# Editing a nanobody against acyl carrier protein

The target is acyl carrier protein from Pseudomonadota.

Target sequence: MSTTETLVRDFIATTFPSEDGSDHPADASLLEGGVIDSIGVLTLVTWIEEAFGFTVEDEDVLPENLDSIASIVAYIDRKQYEAGQAA

Starting nanobody, numbered sequentially along the chain: QVKLQQSGGGLVQPGGSLRLSCAASESIASFVPSGWYRQAPGNQRELVATIPRTGNIYYADSVKGRFTISRDNAKNTVYLQMNNLEPGDTAVYYCNLSRYVPDSDPEDYWGQGTQVTVSS

The predicted pose of the binder on its target:
Amino acid sequence: MSTTETLVRDFIATTFPSEDGSDHPADASLLEGGVIDSIGVLTLVTWIEEAFGFTVEDEDVLPENLDSIASIVAYIDRKQYEAGQAA
Amino acid sequence: QVKLQQSGGGLVQPGGSLRLSCAASESIASFVPSGWYRQAPGNQRELVATIPRTGNIYYADSVKGRFTISRDNAKNTVYLQMNNLEPGDTAVYYCNLSRYVPDSDPEDYWGQGTQVTVSS
């Protein structure tokens, strides 16, 4: 498990605790699984921007970027990589 | 292949300080995020601190205020300054660097581990 995934899982567990406390599969839908709702997506975006220091553009607020732990991790890692390239 | 060489561990009395180093054989500017983990005998490895390329540094609640992570890209080294050490900090400490690879699994690199022992 990558460090980014560890951080994302910690955030999800703390902010959207499940009733049974079980871990979520990395590729399972967070919306369909009831882990987050549309307001929860805004909370997630805010946390990403603060924790990783980049802006989540409106165009990036999409299921392929944000609807699973695997998608969120891949999105964060790509943006962190791109920030290094621009610097 | 990238190699991570750790140093700086050892035996210390409670209240003491140690500085762990993790030197990479290549530039670490492309490795994000960077972090330190620890594993005590019989326990799972736990995340201690991370430093992303941009954004906020993370610390586990158990070390907050006592440990400081930093990165020196010019020296290709990540550091963990550990102050006010307690017996509960006794563990093998591992550094981790991950490199994002477009359209592929990230490349995950681990240091060899450094024993830190805090004797009461």

All structures and binding outcomes here come from computation, not from experiments.

## CDR2 and its neighbours

The first variant, P52Y in CDR2, was predicted to strengthen binding. The binder's Pro52 had only grazed the target's Ala51, Phe52 and Gln80. Tyrosine packed against target Leu7, Phe52 and Gln80 and hydrogen-bonded to Thr4, apparently filling underused space with a ring that also offers a polar tip. This variant became the reference, the best design so far and the base for further edits.

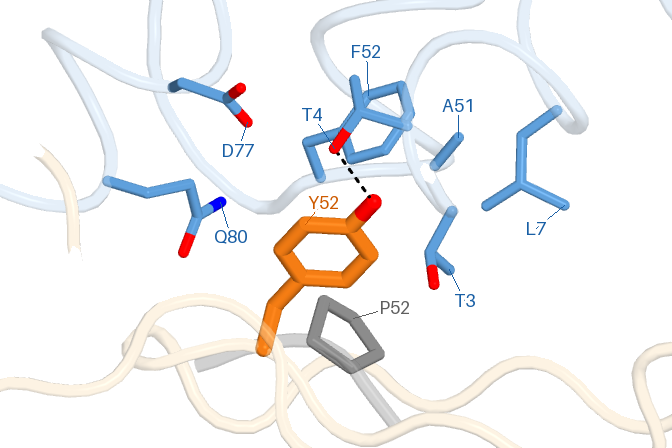
P52Y, with the old side chain in gray, the new one in orange and target residues, including Thr4, Leu7, Phe52 and Gln80, in blue. Each close-up shows one of several predicted models, with close polar atoms joined by dashes; the description keeps to bonds found in a majority of the models.

T50R with T54R was far inferior by the score, and no reliable pose emerged. In the reference, binder Thr50 lay against target Thr3, while Thr54 hydrogen-bonded to target Gln80 and the Phe52 backbone. Long, charged arginines may not fit these close quarters, though neither was tested alone.

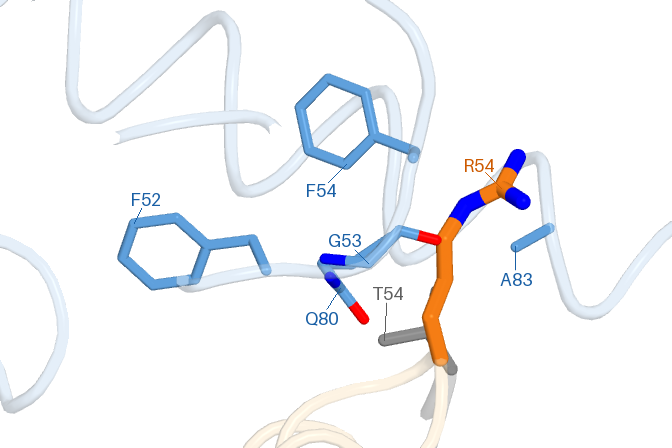
T54R laid onto the earlier design's pose, near target Phe52, Gly53 and Gln80.

Combining R53L with Y100N was predicted to weaken binding. Leucine kept the binder's backbone hydrogen bond to target Gln80 but lost arginine's contacts with Tyr81 and Gly84. In CDR3, Tyr100 had covered target Asp77, Arg78 and Tyr81, whereas asparagine reached only Asp77. Its new hydrogen bond there apparently could not offset the combined losses.

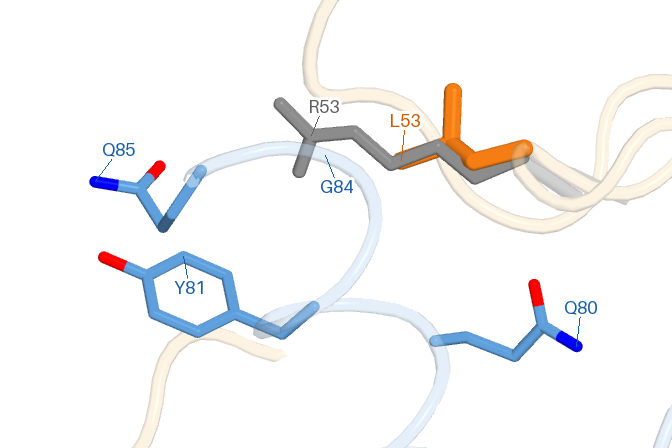
R53L beside target Gln80, Tyr81 and Gly84.

The Y52H variant was predicted to bind much more weakly. Histidine still touched the target's Phe52 and formed a hydrogen bond to Gln80, but lost Thr4 and Leu7. Its smaller, more polar ring seemed unable to span the site.

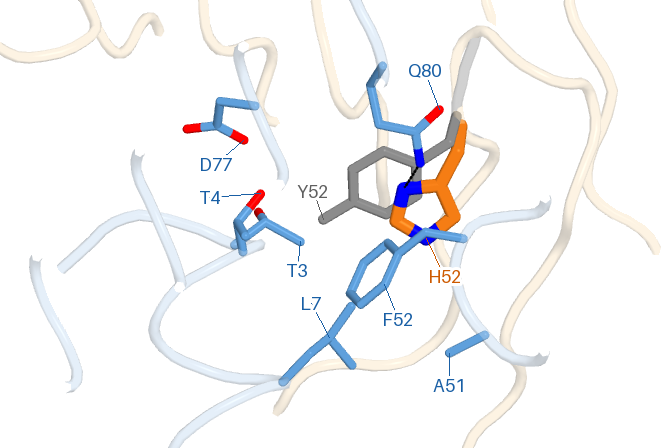
Y52H among target Thr4, Leu7, Phe52 and Gln80.

N56W together with N96K scored as far inferior and could not be placed confidently on the target. The binder's Asn56 had hydrogen-bonded to the backbone of target Glu50 and Ala51, while Asn96 only brushed Thr3. Tryptophan may have disrupted that backbone pairing, or lysine may have crowded Thr3.

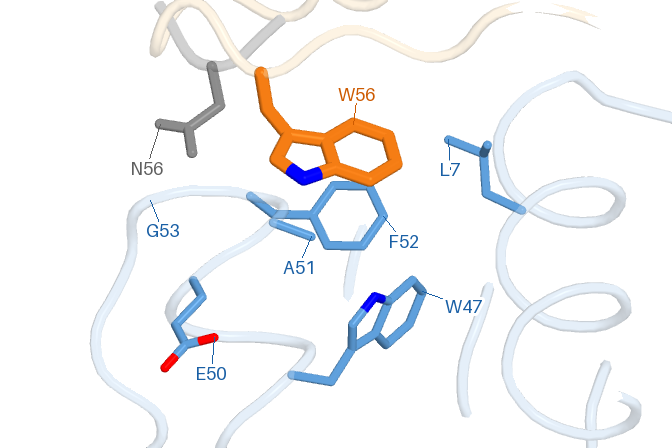
N56W near target Glu50, Ala51 and Phe52.

For S34M with Y52L, the prediction was much weaker binding, with no dependable pose. Binder Ser34, in CDR1, had made no lasting contact. Leucine removed the ring and hydroxyl that engaged target Leu7 and Thr4, a plausible cause, although the bulkier methionine could also have contributed.

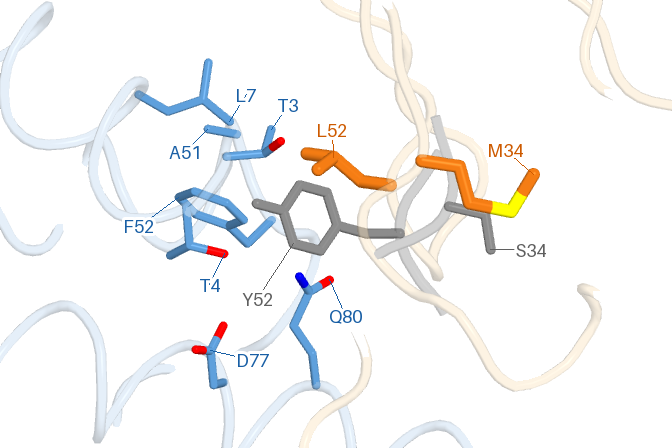
Y52L and S34M with target Thr3, Thr4, Leu7 and Phe52.

## CDR3 and CDR2 at the target's first helix

S98E, in CDR3, was predicted to strengthen binding greatly. The binder's serine had no steady partner. Glutamate packed against target Ser2 and Thr3 and hydrogen-bonded to both the backbone and side chain of Thr3. The start of a helix exposes backbone NH groups and carries a partial positive charge, which probably suited a carboxylate long enough to reach it. Glu98 joined Tyr52 in the new reference.

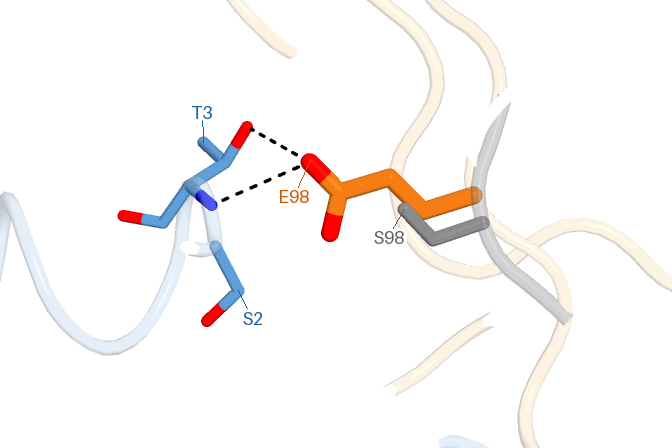
S98E beside target Ser2 and Thr3.

A variant carrying Y52N and R53L was far inferior by the score. Asparagine hydrogen-bonded to target Gln80 and the Phe52 backbone but missed Thr4 and Leu7, and leucine touched only Gly84. The binder's Thr54 also lost its hold on target Gln80. The new polar contacts seemed a poor trade for these losses.

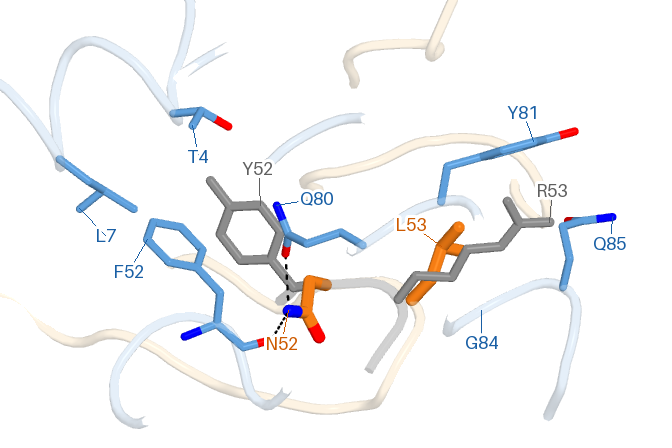
Y52N and R53L with target Thr4, Leu7, Phe52, Gln80 and Gly84.

T50N paired with T54Q was predicted to weaken binding sharply, leaving the pose uncertain. Both replacements were neutral and polar, but both reached farther than threonine. As with the arginines, the binder's close fit at target Thr3, or around Phe52 and Gln80, may have left little room.

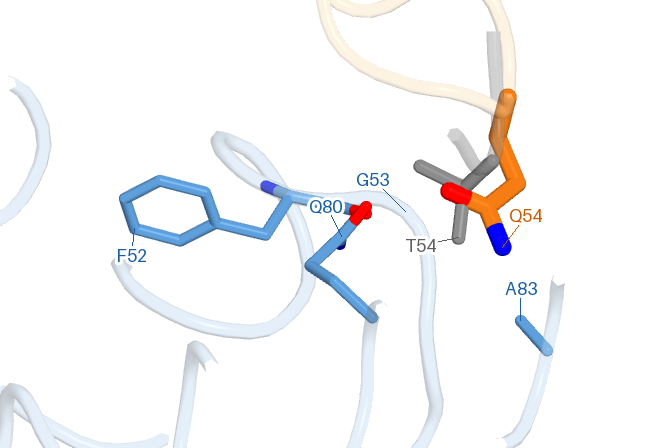
T54Q near target Phe52, Gly53 and Gln80.

With Y52V, the nanobody was predicted to bind far more weakly. Valine touched the target's Phe52 and made a backbone hydrogen bond to Gln80, but fell short of Thr4 and Leu7. Neighbouring binder Arg53 lost its hydrogen bonds too. Hydrophobic character without reach appeared insufficient.

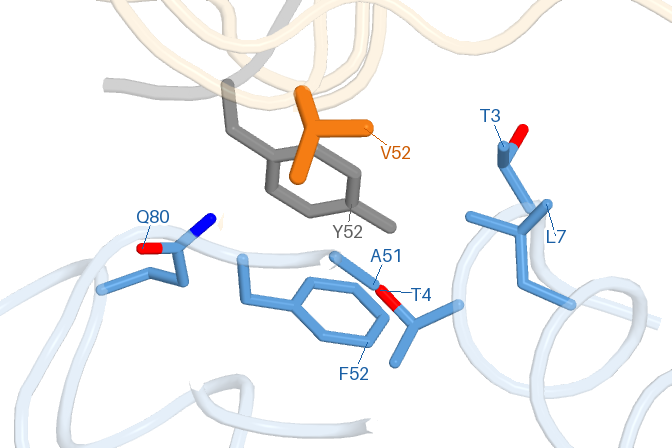
Y52V among target Thr4, Leu7, Phe52 and Gln80.

## Side chains along CDR2 and CDR3

Y58V, in CDR2, was inferior by the score. Both tyrosine and valine packed against target Leu7, so the direct contacts did not explain the difference. The smaller side chain may have covered less surface or let the loop shift, since binder Thr54 lost contacts with target Gln80.

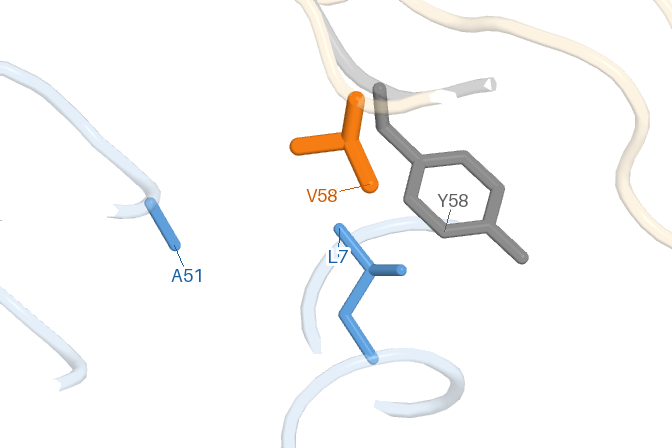
Y58V beside target Leu7 and Ala51.

The edit Y100D was predicted to weaken binding. It gave up tyrosine's packing on target Asp77, Arg78 and Tyr81 and put a negative charge close to Asp77. Binder Val101 and Pro102 picked up contact with target Tyr81, but lost ring packing and like-charge repulsion probably outweighed this.

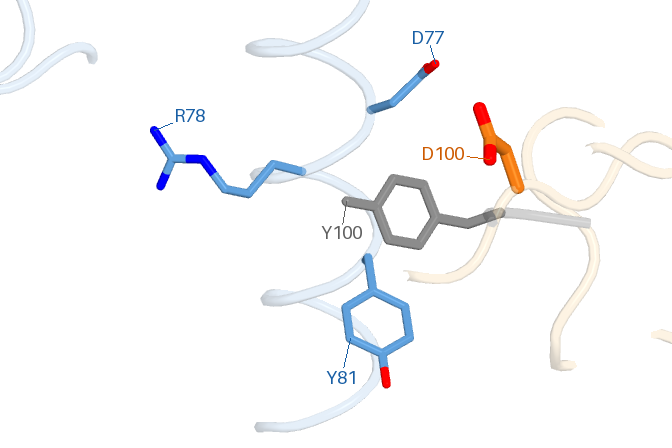
Y100D beside target Asp77, Arg78 and Tyr81.

Making T50G and P106L together gave a variant that was far inferior by the score. Glycine lost the binder's Thr50 contact with target Thr3, while leucine touched target Ser2 as proline had. Both edits could loosen their loops, so the lost contact was only one possible cause.

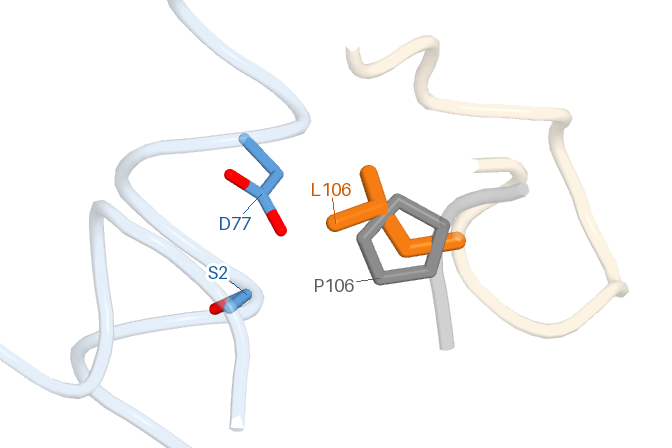
P106L with target Ser2 and Asp77.

The Y52F variant was predicted to bind more weakly. The binder's phenylalanine kept the packing on target Leu7 and Phe52 but lost the hydrogen bond to Thr4 and the contact with Gln80. The penalty was milder than for histidine or valine, suggesting that the six-membered ring did much of the work and the hydroxyl added to it.

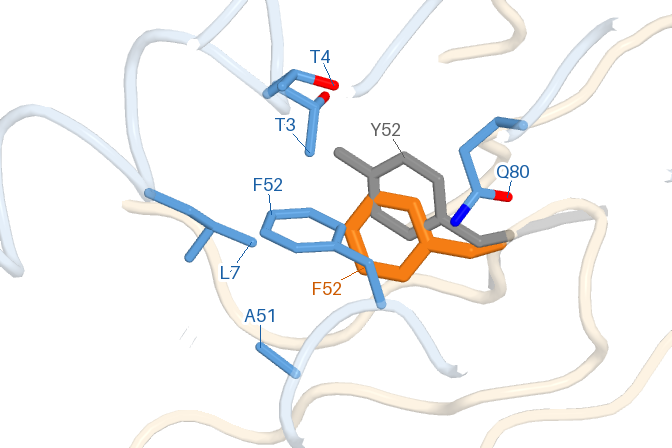
Y52F among target Thr4, Leu7, Phe52 and Gln80.

Y52Q with R53K proved far inferior by the score and yielded no trustworthy pose. Lysine preserved the charge of binder Arg53, but glutamine offered no ring for target Leu7 and Phe52. That fitted the earlier results at binder position 52, without isolating the cause.

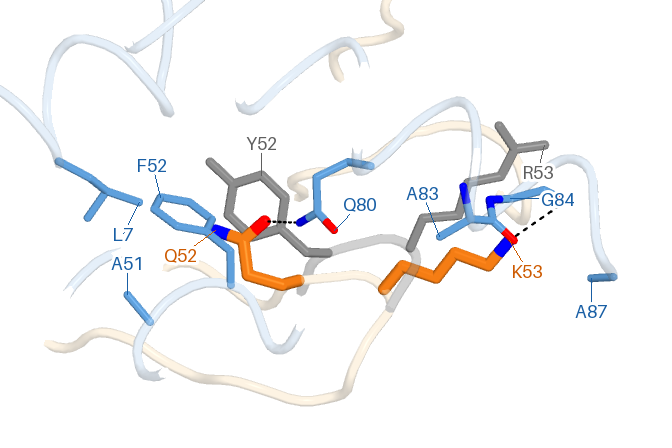
Y52Q and R53K near target Leu7, Phe52, Gln80 and Gly84.

Y52K alone was predicted to weaken binding severely, and the model found no convincing placement. Lysine has length, but a flexible, charged chain was probably a poor substitute for a flat ring against the target's nonpolar Leu7 and Phe52.

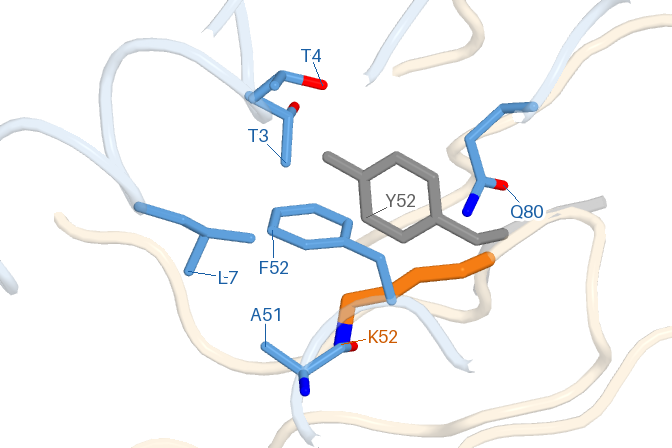
Y52K near target Thr4, Leu7, Phe52 and Gln80.

## CDR1 and CDR2 around the target's Gln80

V32N with S34T, both in CDR1, was superior by the score. Binder Val32 had packed against target Gln80, and asparagine hydrogen-bonded to it instead, a natural pairing of amides. Thr34, like serine, made no lasting contact, and binder Arg53 lost its hydrogen bonds to target Gln80 and Tyr81. The new bond may explain the gain, but an indirect effect of Thr34 could not be excluded. Both edits entered the reference.

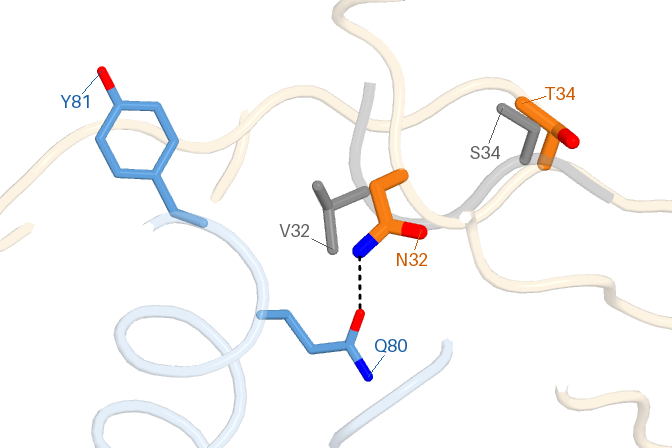
V32N and S34T with target Gln80 and Tyr81.

The combination of N32M and Y52V was predicted to bind much more weakly. Methionine spread across target Asp77, Gln80 and Tyr81 but gave up the hydrogen bond to Gln80. Valine again missed target Thr4 and Leu7, and its earlier result suggested that it could account for much of the drop.

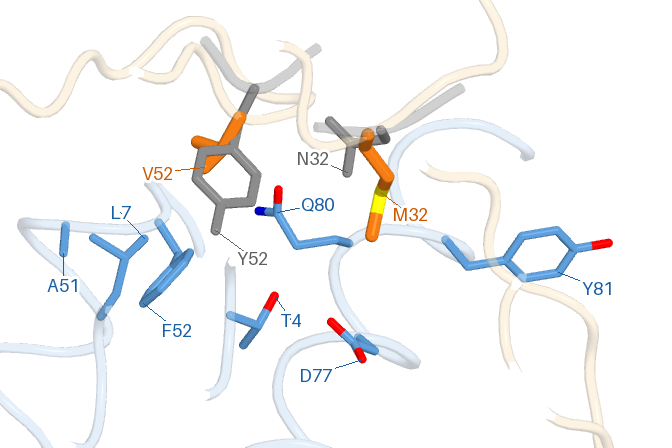
Y52V and N32M with target Thr4, Leu7, Phe52, Asp77, Gln80 and Tyr81.

N32S with T54Y was far inferior by the score. Serine lost the link to target Gln80. Tyrosine packed on target Ala83 and Gly84 and hydrogen-bonded to the Gly84 backbone, but abandoned threonine's bond to the Phe52 backbone. Binder Asn56 also lost its bond to target Ala51. The new contacts apparently did not replace those lost.

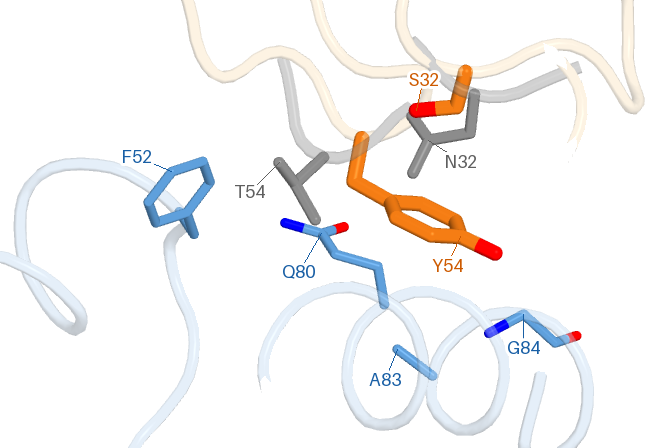
T54Y and N32S with target Phe52, Gln80, Ala83 and Gly84.

## What this target wants from a binder

The best design overall carried V32N, S34T, P52Y and S98E. It had a confidently modelled interface and was predicted to bind far more tightly than the starting nanobody.

Final sequence: QVKLQQSGGGLVQPGGSLRLSCAASESIASFNPTGWYRQAPGNQRELVATIYRTGNIYYADSVKGRFTISRDNAKNTVYLQMNNLEPGDTAVYYCNLERYVPDSDPEDYWGQGTQVTVSS

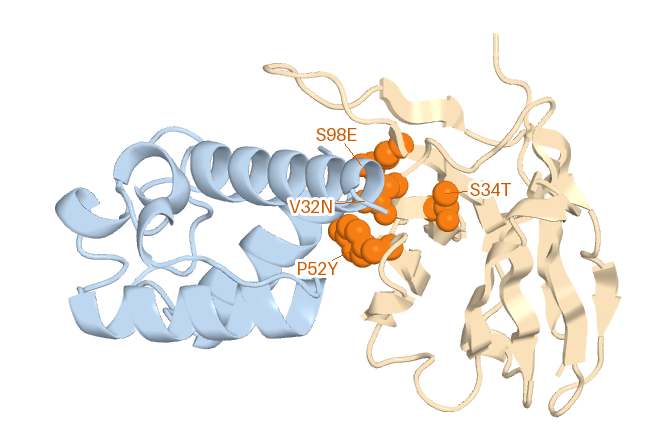
The final complex, with the target in pale blue, the binder in pale orange and side chains that differ from the start as orange spheres.

The predictions most clearly favor two binder residues. Tyrosine at position 52 lays a ring against target Leu7, Phe52 and Gln80 and offers a hydroxyl to Thr4. Glutamate at position 98 meets the start of the target's first helix at Thr3, which binder Pro33, Tyr37, Leu47 and Thr50 also contact.

Around these, the predictions favor keeping the binder's Tyr58 against target Leu7 and Tyr100 across target Asp77, Arg78 and Tyr81. Evidence from paired edits, which is less certain, supports binder Asn32 facing target Gln80, alongside Thr34, and compact polar residues at 54 and 56 that bond to the target backbone from Glu50 to Phe52.

They disfavor small, flexible or charged replacements for binder Tyr52 and an acidic side chain next to target Asp77. Enlarging binder Thr50, Thr54 or Asn56 also scored poorly, though always in combination with another edit.